# Reading a minibinder interface on a grass replication factor A domain

The starting design is a 66-residue helical minibinder that rests its first and third helices against the target, a replication factor A C-terminal domain-containing protein from Poaceae.

Target sequence: MPLAACTAGGDGGAAATWTPPFCTIMAVDTSDFSYLSCPRCELALPDGAVSCFACGGGGGGGQPAPTRVYRLLLSLATHDRVVPVVLFNRAARTLMGCPADDLARFFAAHPGSARAAAEALRGEMCRVVLRAPARNKRSTGAADERLRVVSVVPLRDSFRPIVDALRMLYPRS

Starting binder: NNEAEIIFKNMLTYVDDPELKKELIKKFDEAAKKYPKDDPKYEKEMLAALMEIEKIIEEYLEKKNA

This is the structural model for those sequences.
């Protein structure tokens, strides 16, 4: 699927925002949904990092621990195509309802909950605002090739963020 | 544990109209019967059906919200 086919109605070829009529979530990749980031400079850090090599190497005692930020990979269907996309913190938190650190702890504590989260999202219909992939120090690898979801709005009023659905399935955990 | 079934069940939750639900279930079931599940065309057929169902649900929701 060529990226140029995802540009809709832009005026004059400027950086385009693409807003399909409706999208349906077809696939959710929960196996690599987040990455570590420096809370000060937002640099993406390798897994297992205990400090930011750009900020913390200079002797900043009491540095904050790296935090997990979302890099959630989805496939969205429109009426005529399937589009691979990525959601970062703002958009992903709309669907998930919690910080990425909290979700990672939940998945670790409850075997099967990552699959349950993906199943709860599949088939949800949303309006989205998409933008072209951008150079982003917060992410690495294949996510840089995907269209970015900057806004996601589930269509049904009864949508509950996924962490709330998971808490009902795994009470008092 | 058919992925298309999970997606379809969740999409149906957007529809309150029982006659439309019956039509969509019939459309989904007809697509599921065209090829055996081990045929390479099965997944392509089911995706096409889900995308048609999405368009039908979109039109339904736009009328309901107009």
């Amino acid at each position: 699927m060529p990226l140029a086919a995802c540009t809709a109605g832009g005026d004059g070829g400027a950086a385009a925002t693409w807003t399909p009529p409706f999208c349906t979530i077809m696939a959710v990749d929960t196996s690599d949904f987040s990455y570590l980031s420096c809370p000060r400079c937002e640099l993406a850090l390798p897994d297992g990092a205990v400090s930011c090599f750009a900020c913390g190497g200079g002797g900043g005692g009491g540095q904050p621990a790296p935090t997990r930020v979302y890099r959630l990979l989805l496939s969205l269907a429109t009426h005529d195509r399937v589009v691979p996309v990525v959601l970062f913190n703002r958009a992903a938190r709309t669907l998930m309802g919690c910080p990425a650190d909290d979700l990672a702890r939940f998945f670790a504590a409850h075997p099967g909950s990552a699959r349950a989260a993906a199943e709860a999202l599949r088939g949800e219909m949303c309006r989205v605002v998409l933008r072209a992939p951008a150079r982003n120090k917060r992410s690495t690898g294949a996510a840089d090739e995907r269209l970015r979801v900057v806004s996601v709005v589930p269509l049904r009023d009864s949508f509950r963020p996924i962490v709330d659905a998971l808490r009902m399935l795994y009470p008092r955990s | 544990n058919n992925e298309a079934e999970i997606i379809f069940k969740n999409m149906l939750t957007y529809v309150d109209d029982p006659e439309l639900k019956k039509e969509l279930i019939k459309k989904f079931d007809e697509a599921a019967k065209k090829y055996p599940k081990d045929d390479p065309k099965y997944e392509k057929e089911m995706l096409a059906a889900l995308m048609e169902i999405e368009k039908i649900i979109e039109e339904y929701l736009e009328k309901k919200n107009a």

Binder helix 1 runs along the target from E119 to M125 and reaches L155 and R156. Helix 3 covers the target's F22, T24 and the stretch from T78 to V82. All structures and binding outcomes here come from a predictive model, with nothing measured at the bench. Each trial makes one substitution in the parent, the best design so far.

## Trial 1: E3T

E3, on binder helix 1, forms a salt bridge with the target's R122. What E3T does to predicted binding is weaken it. Threonine hardly reaches the arginine, probably because it is short and has no charge to attract it. The parent stays.

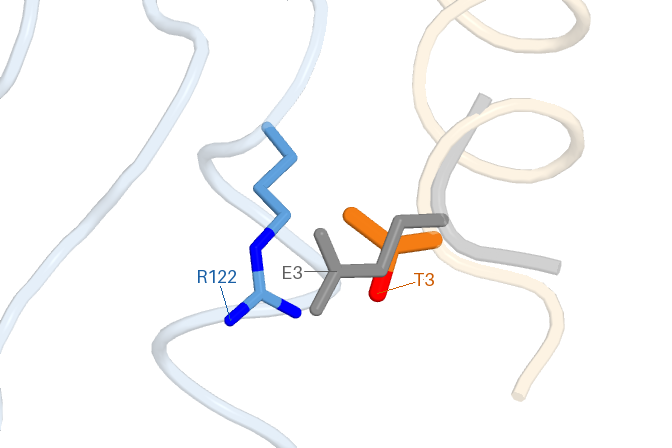
E3T beside the target's R122, with the old side chain gray, the new one orange and target residues blue. Only one of the repeated predictions is pictured each time, with dashes for its possible hydrogen bonds; a bond that most other predictions lack is treated as absent in the text.

## Trial 2: E3L

The same glutamate, paired with target R122, now becomes leucine. With E3L, the predicted affinity falls sharply. The model cannot place this binder with confidence, so there are no new contacts to read. Leucine offers neither charge nor hydrogen bonding, which presumably suits an arginine partner poorly. E3 is kept.

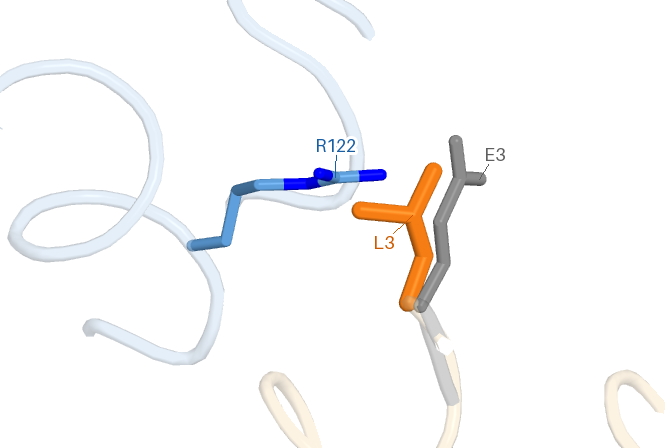
E3L, laid onto the parent's pose, with target R122.

## Trial 3: I6L

I6, also on helix 1, packs against the target's E119. I6L: essentially no change in predicted binding. Leucine leans on the same glutamate, suggesting that this contact does not depend on how the side chain branches. The parent keeps isoleucine.

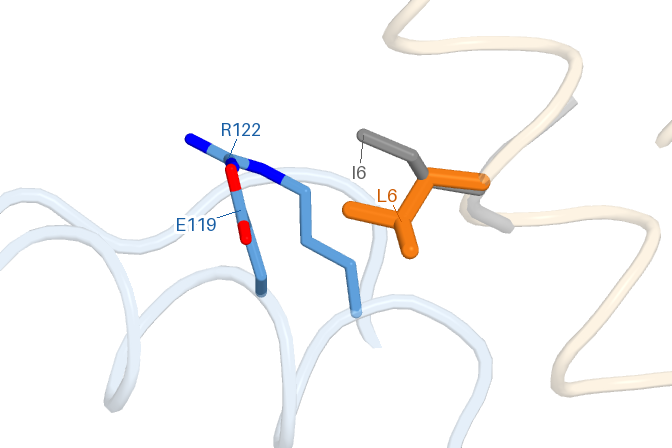
I6L with target E119 and R122.

## Trial 4: M51R

M51, on helix 3, lies against the target loop of H79, D80 and R81. Honestly, the M51R mutant looks like a large step backward in the prediction. No reliable pose emerges. Arginine might seem a partner for D80, but it also brings positive charge toward R81, and it may fit the loop less well than a flexible, nonpolar methionine. The substitution is dropped.

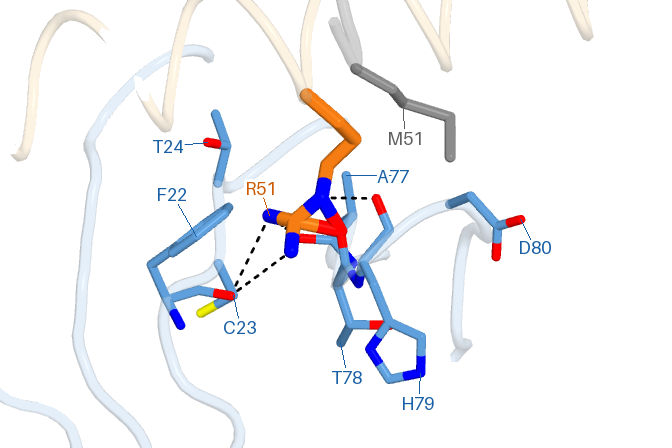
M51R with nearby target residues, including T24, T78, H79 and D80.

## Trial 5: E3N

Here asparagine replaces the glutamate that bridges to target R122. Given E3N, the model would expect diminished binding. N3 does hydrogen-bond to R122; elsewhere, binder E54 picks up target M125 while binder L61 loses target F22. A neutral hydrogen bond seems a poor replacement for the ion pair, and all three substitutions so far at this position remove the charge. E3 stays.

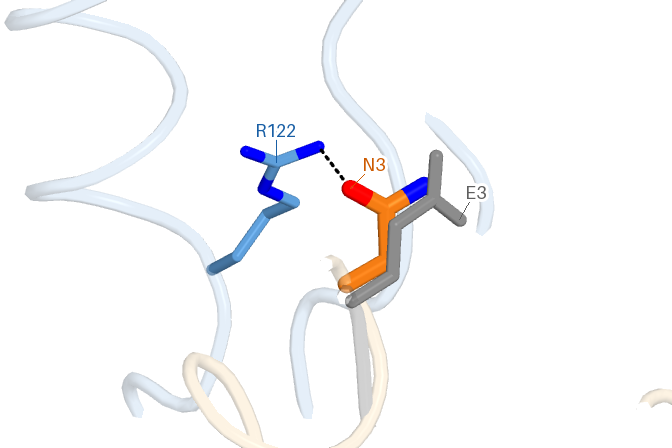
E3N with target R122.

## Trial 6: M11Q

M11, on helix 1, packs against the target's T24 and G123. What M11Q does to modelled binding is weaken it. Glutamine keeps T24 but loses G123. Glycine leaves the target backbone open to close packing, and a nonpolar side chain probably covers that spot better than an amide. Methionine is retained.

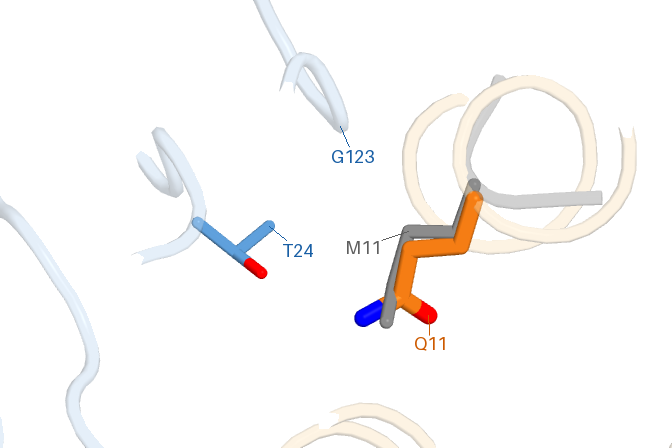
M11Q with target T24 and G123.

## Trial 7: L50S

L50, on helix 3, only grazes the target's M26. With L50S, the computed affinity falls steeply. The complex no longer has a dependable pose. So light a contact does not explain so large a loss; the leucine may help hold the binder's helices together or shield the interface from water. The parent is unchanged.

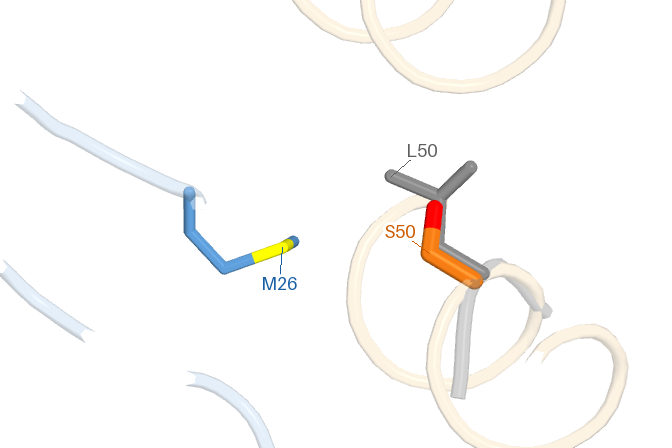
L50S with target M26.

## Trial 8: L61Y

L61, near the end of helix 3, rests on the target's F22. L61Y: about the same predicted binding. Tyrosine also packs on F22, so a larger ring apparently fits here without adding anything useful. Leucine stays.

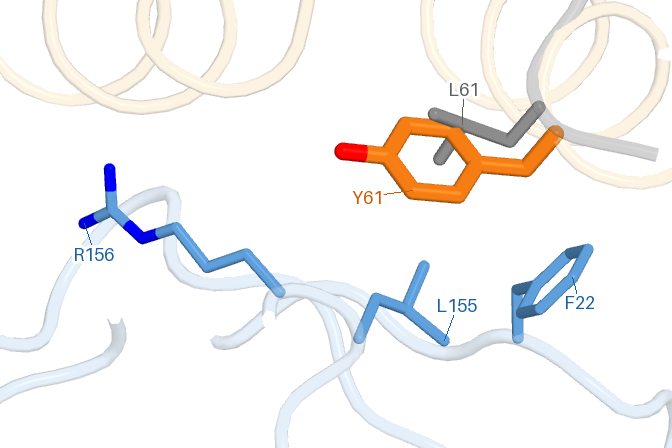
L61Y with target F22, L155 and R156.

## Trial 9: N1T

N1, at the binder's amino terminus, has no lasting contact with the target. The N1T mutant looks like a wash in the model. Threonine finds no steady partner either, and the contact between binder L61 and target F22 drops out with no evident cost. The substitution is not kept.

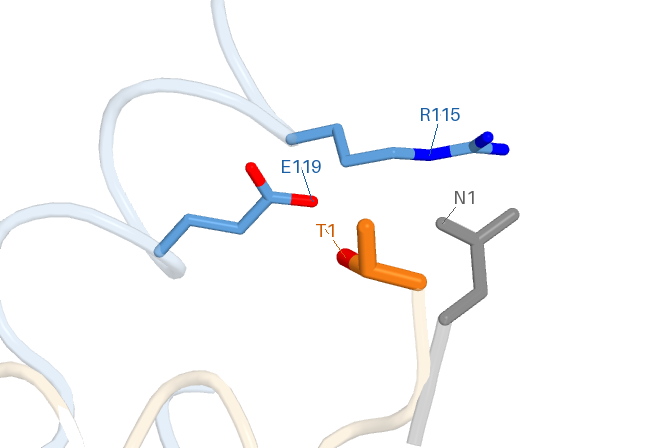
N1T with target R115 and E119.

## Trial 10: E54H

E54, on helix 3, hydrogen-bonds to the target's T24, including its backbone, and packs against T24 and T78. Given E54H, the model would expect improved binding. Histidine keeps a hydrogen bond to T24 and packs against F22, C23, T78 and H79. The likely advantage is that imidazole provides both a polar nitrogen and a flat packing surface, without placing a carboxylate against a largely uncharged patch. E54H becomes the parent.

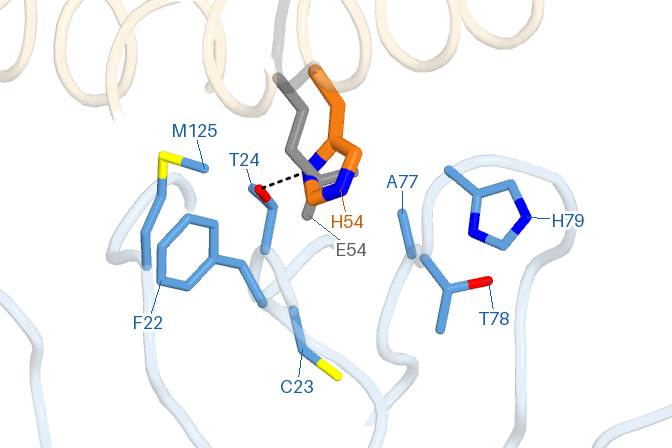
E54H with target residues including F22, C23, T24, T78 and H79.

## Trial 11: L47Q

L47, earlier on helix 3, packs against the target's V82. What L47Q does to predicted binding is strengthen it. Glutamine still touches V82, and across the interface binder Y14 gains a hydrogen bond to target R156. The local contacts do not explain the gain, though a small shift in how the binder sits could contribute. The new parent carries both E54H and L47Q.

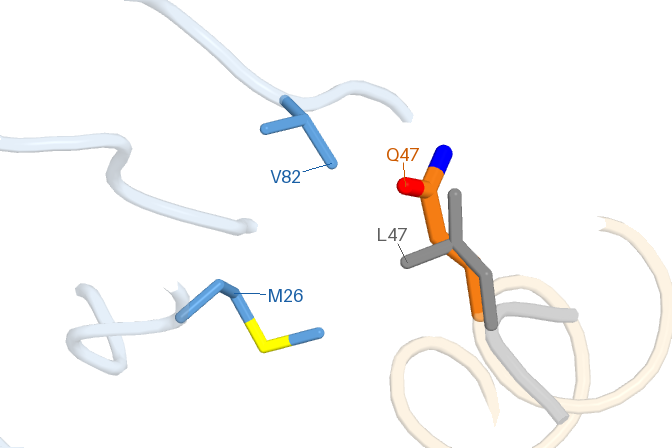
L47Q with target M26 and V82.

## Trial 12: N1D

Aspartate now replaces the terminal N1, which still has no steady target partner. With N1D, the predicted affinity stays about where it was. D1 also remains unengaged, and binder H54 loses its packing on target H79 without an apparent penalty. As with threonine, the terminus seems to matter little. The parent stands.

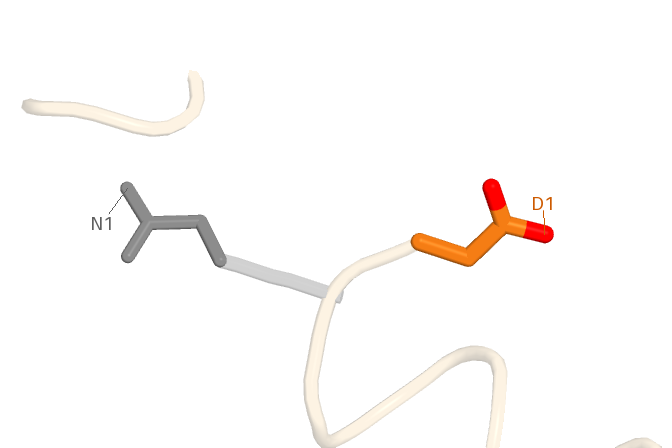
N1D, with the old binder laid onto the new pose and no target residue near enough to draw.

## Trial 13: M51F

In the current parent, M51 packs against the target's D80, R81 and V82. M51F: a worse binder, by prediction. The ring contacts A77, H79, D80 and R81, and its neighbours rearrange. Binder H54 gains packing on target T24 and A77 and a hydrogen bond to the T78 backbone, but loses F22. Binder Q47 leaves target V82, and binder I7 leaves target G123. The rigid ring probably disturbs a fit that methionine can adapt to, despite the added contacts. M51 stays.

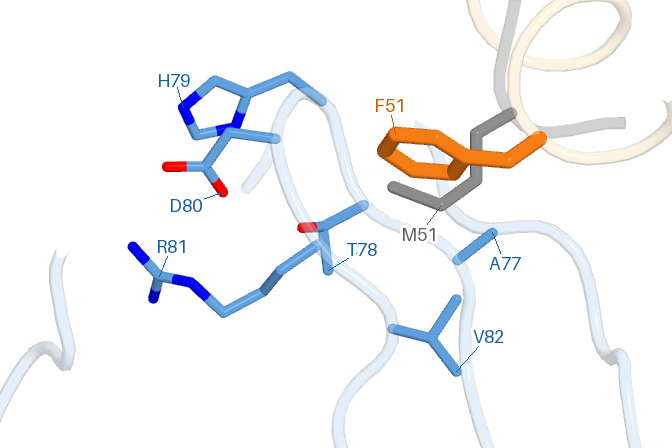
M51F with the target stretch from A77 to V82.

## Trial 14: Y14Q

Y14, on helix 1, hydrogen-bonds to the target's E124, R156 and M125 backbone, and packs against M125, L155 and R156. Honestly, the Y14Q mutant looks like a step backward in the model. Glutamine retains only the packing on M125. Binder H54 gains contact with that methionine, but binder T13 loses its hydrogen bond to target R156 and binder E3 its packing on target R122. Tyrosine's broad ring and polar tip seem to tie this patch together in a way glutamine cannot. Y14 is kept.

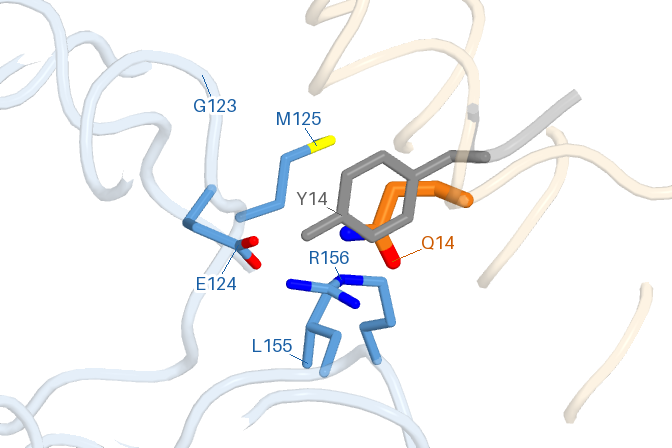
Y14Q with target G123, E124, M125, L155 and R156.

## Trial 15: K22E

The binder's K22 sits on helix 2 and makes no consistent target contact. Given K22E, the model would expect essentially unaltered binding. Glutamate makes none either, so the charge reversal is probably too far from the target to matter. Lysine remains.

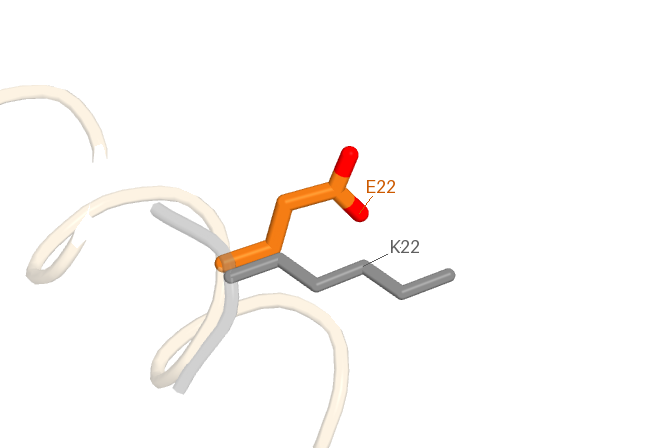
K22E, with no target residue close enough to be drawn.

## Trial 16: M51R

Arginine is tried again, now alongside H54 and Q47, where M51 touches target D80, R81 and V82. What M51R does to computed binding is weaken it, though less drastically than before. R51 packs on D80 and R81 but forms no salt bridge and loses V82, while binder I7 loses target G123. As with phenylalanine, the larger side chain seems to fit this loop less well. M51 stays.

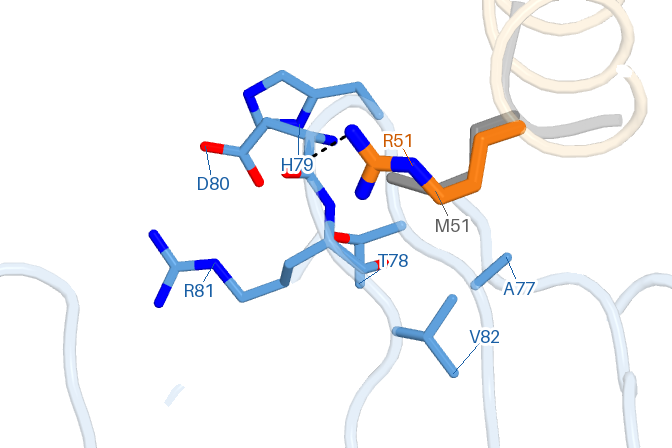
M51R with target A77, T78, H79, D80, R81 and V82.

## Trial 17: L61H

Histidine replaces L61, the leucine lying on target F22. With L61H, the predicted affinity falls. H61 still packs on F22, so the contacts alone do not account for the loss. Since tyrosine was tolerated on the earlier parent, a ring is unlikely to be the problem; imidazole may simply offer too little hydrophobic surface. Leucine is retained.

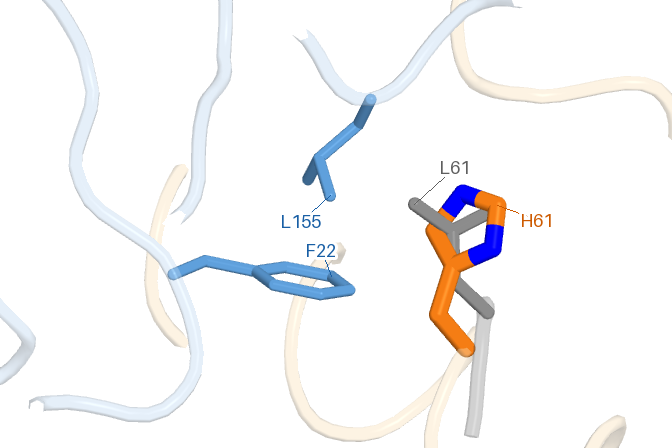
L61H with target F22 and L155.

## Trial 18: I6D

I6, packed against the target's E119, becomes aspartate. I6D: no appreciable change in predicted binding. D6 forms a salt bridge with target R122 but sits close to the like-charged E119, and binder N10 loses its hydrogen bond to the E119 backbone. The gain and the costs plausibly cancel. The parent keeps I6.

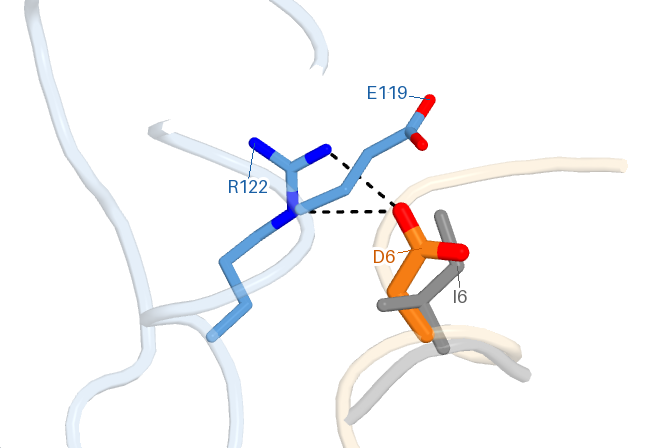
I6D with target E119 and R122.

## The resulting design

The best design carries E54H and L47Q. Its predicted binding is far better than that of the starting design, and its interface is modelled with confidence.

Final binder: NNEAEIIFKNMLTYVDDPELKKELIKKFDEAAKKYPKDDPKYEKEMQAALMEIHKIIEEYLEKKNA

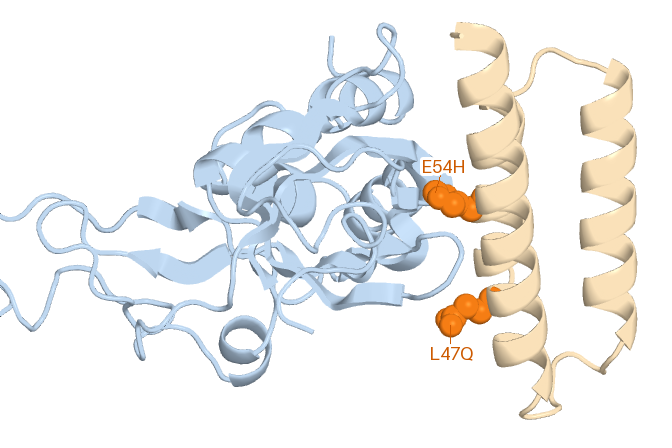
The final complex, with the target pale blue, the binder pale orange and the side chains that differ from the start as orange spheres.

## What this target wants from a binder

On binder helix 1, the predictions favor glutamate at position 3 to pair with target R122, methionine at 11 over T24 and G123, and tyrosine at 14 to span E124, M125, L155 and R156. Binder I7, N10 and T13 also contribute contacts, but were not varied.

On helix 3, they favor histidine at 54, hydrogen-bonded to target T24 and packed among F22, C23, T78 and H79. They also favor glutamine over leucine at 47 beside target V82, leucine at 50 near M26, and flexible methionine at 51 against D80 to V82. Position 61 appears to need a substantial hydrophobic surface for target F22.

The predictions argue against neutralizing position 3, shrinking 50 to serine, putting glutamine at 11 or 14, arginine or phenylalanine at 51, or histidine at 61. Binder positions 1, 6 and 22 tolerate the substitutions tried, making them the likeliest places to adjust other properties without losing predicted binding.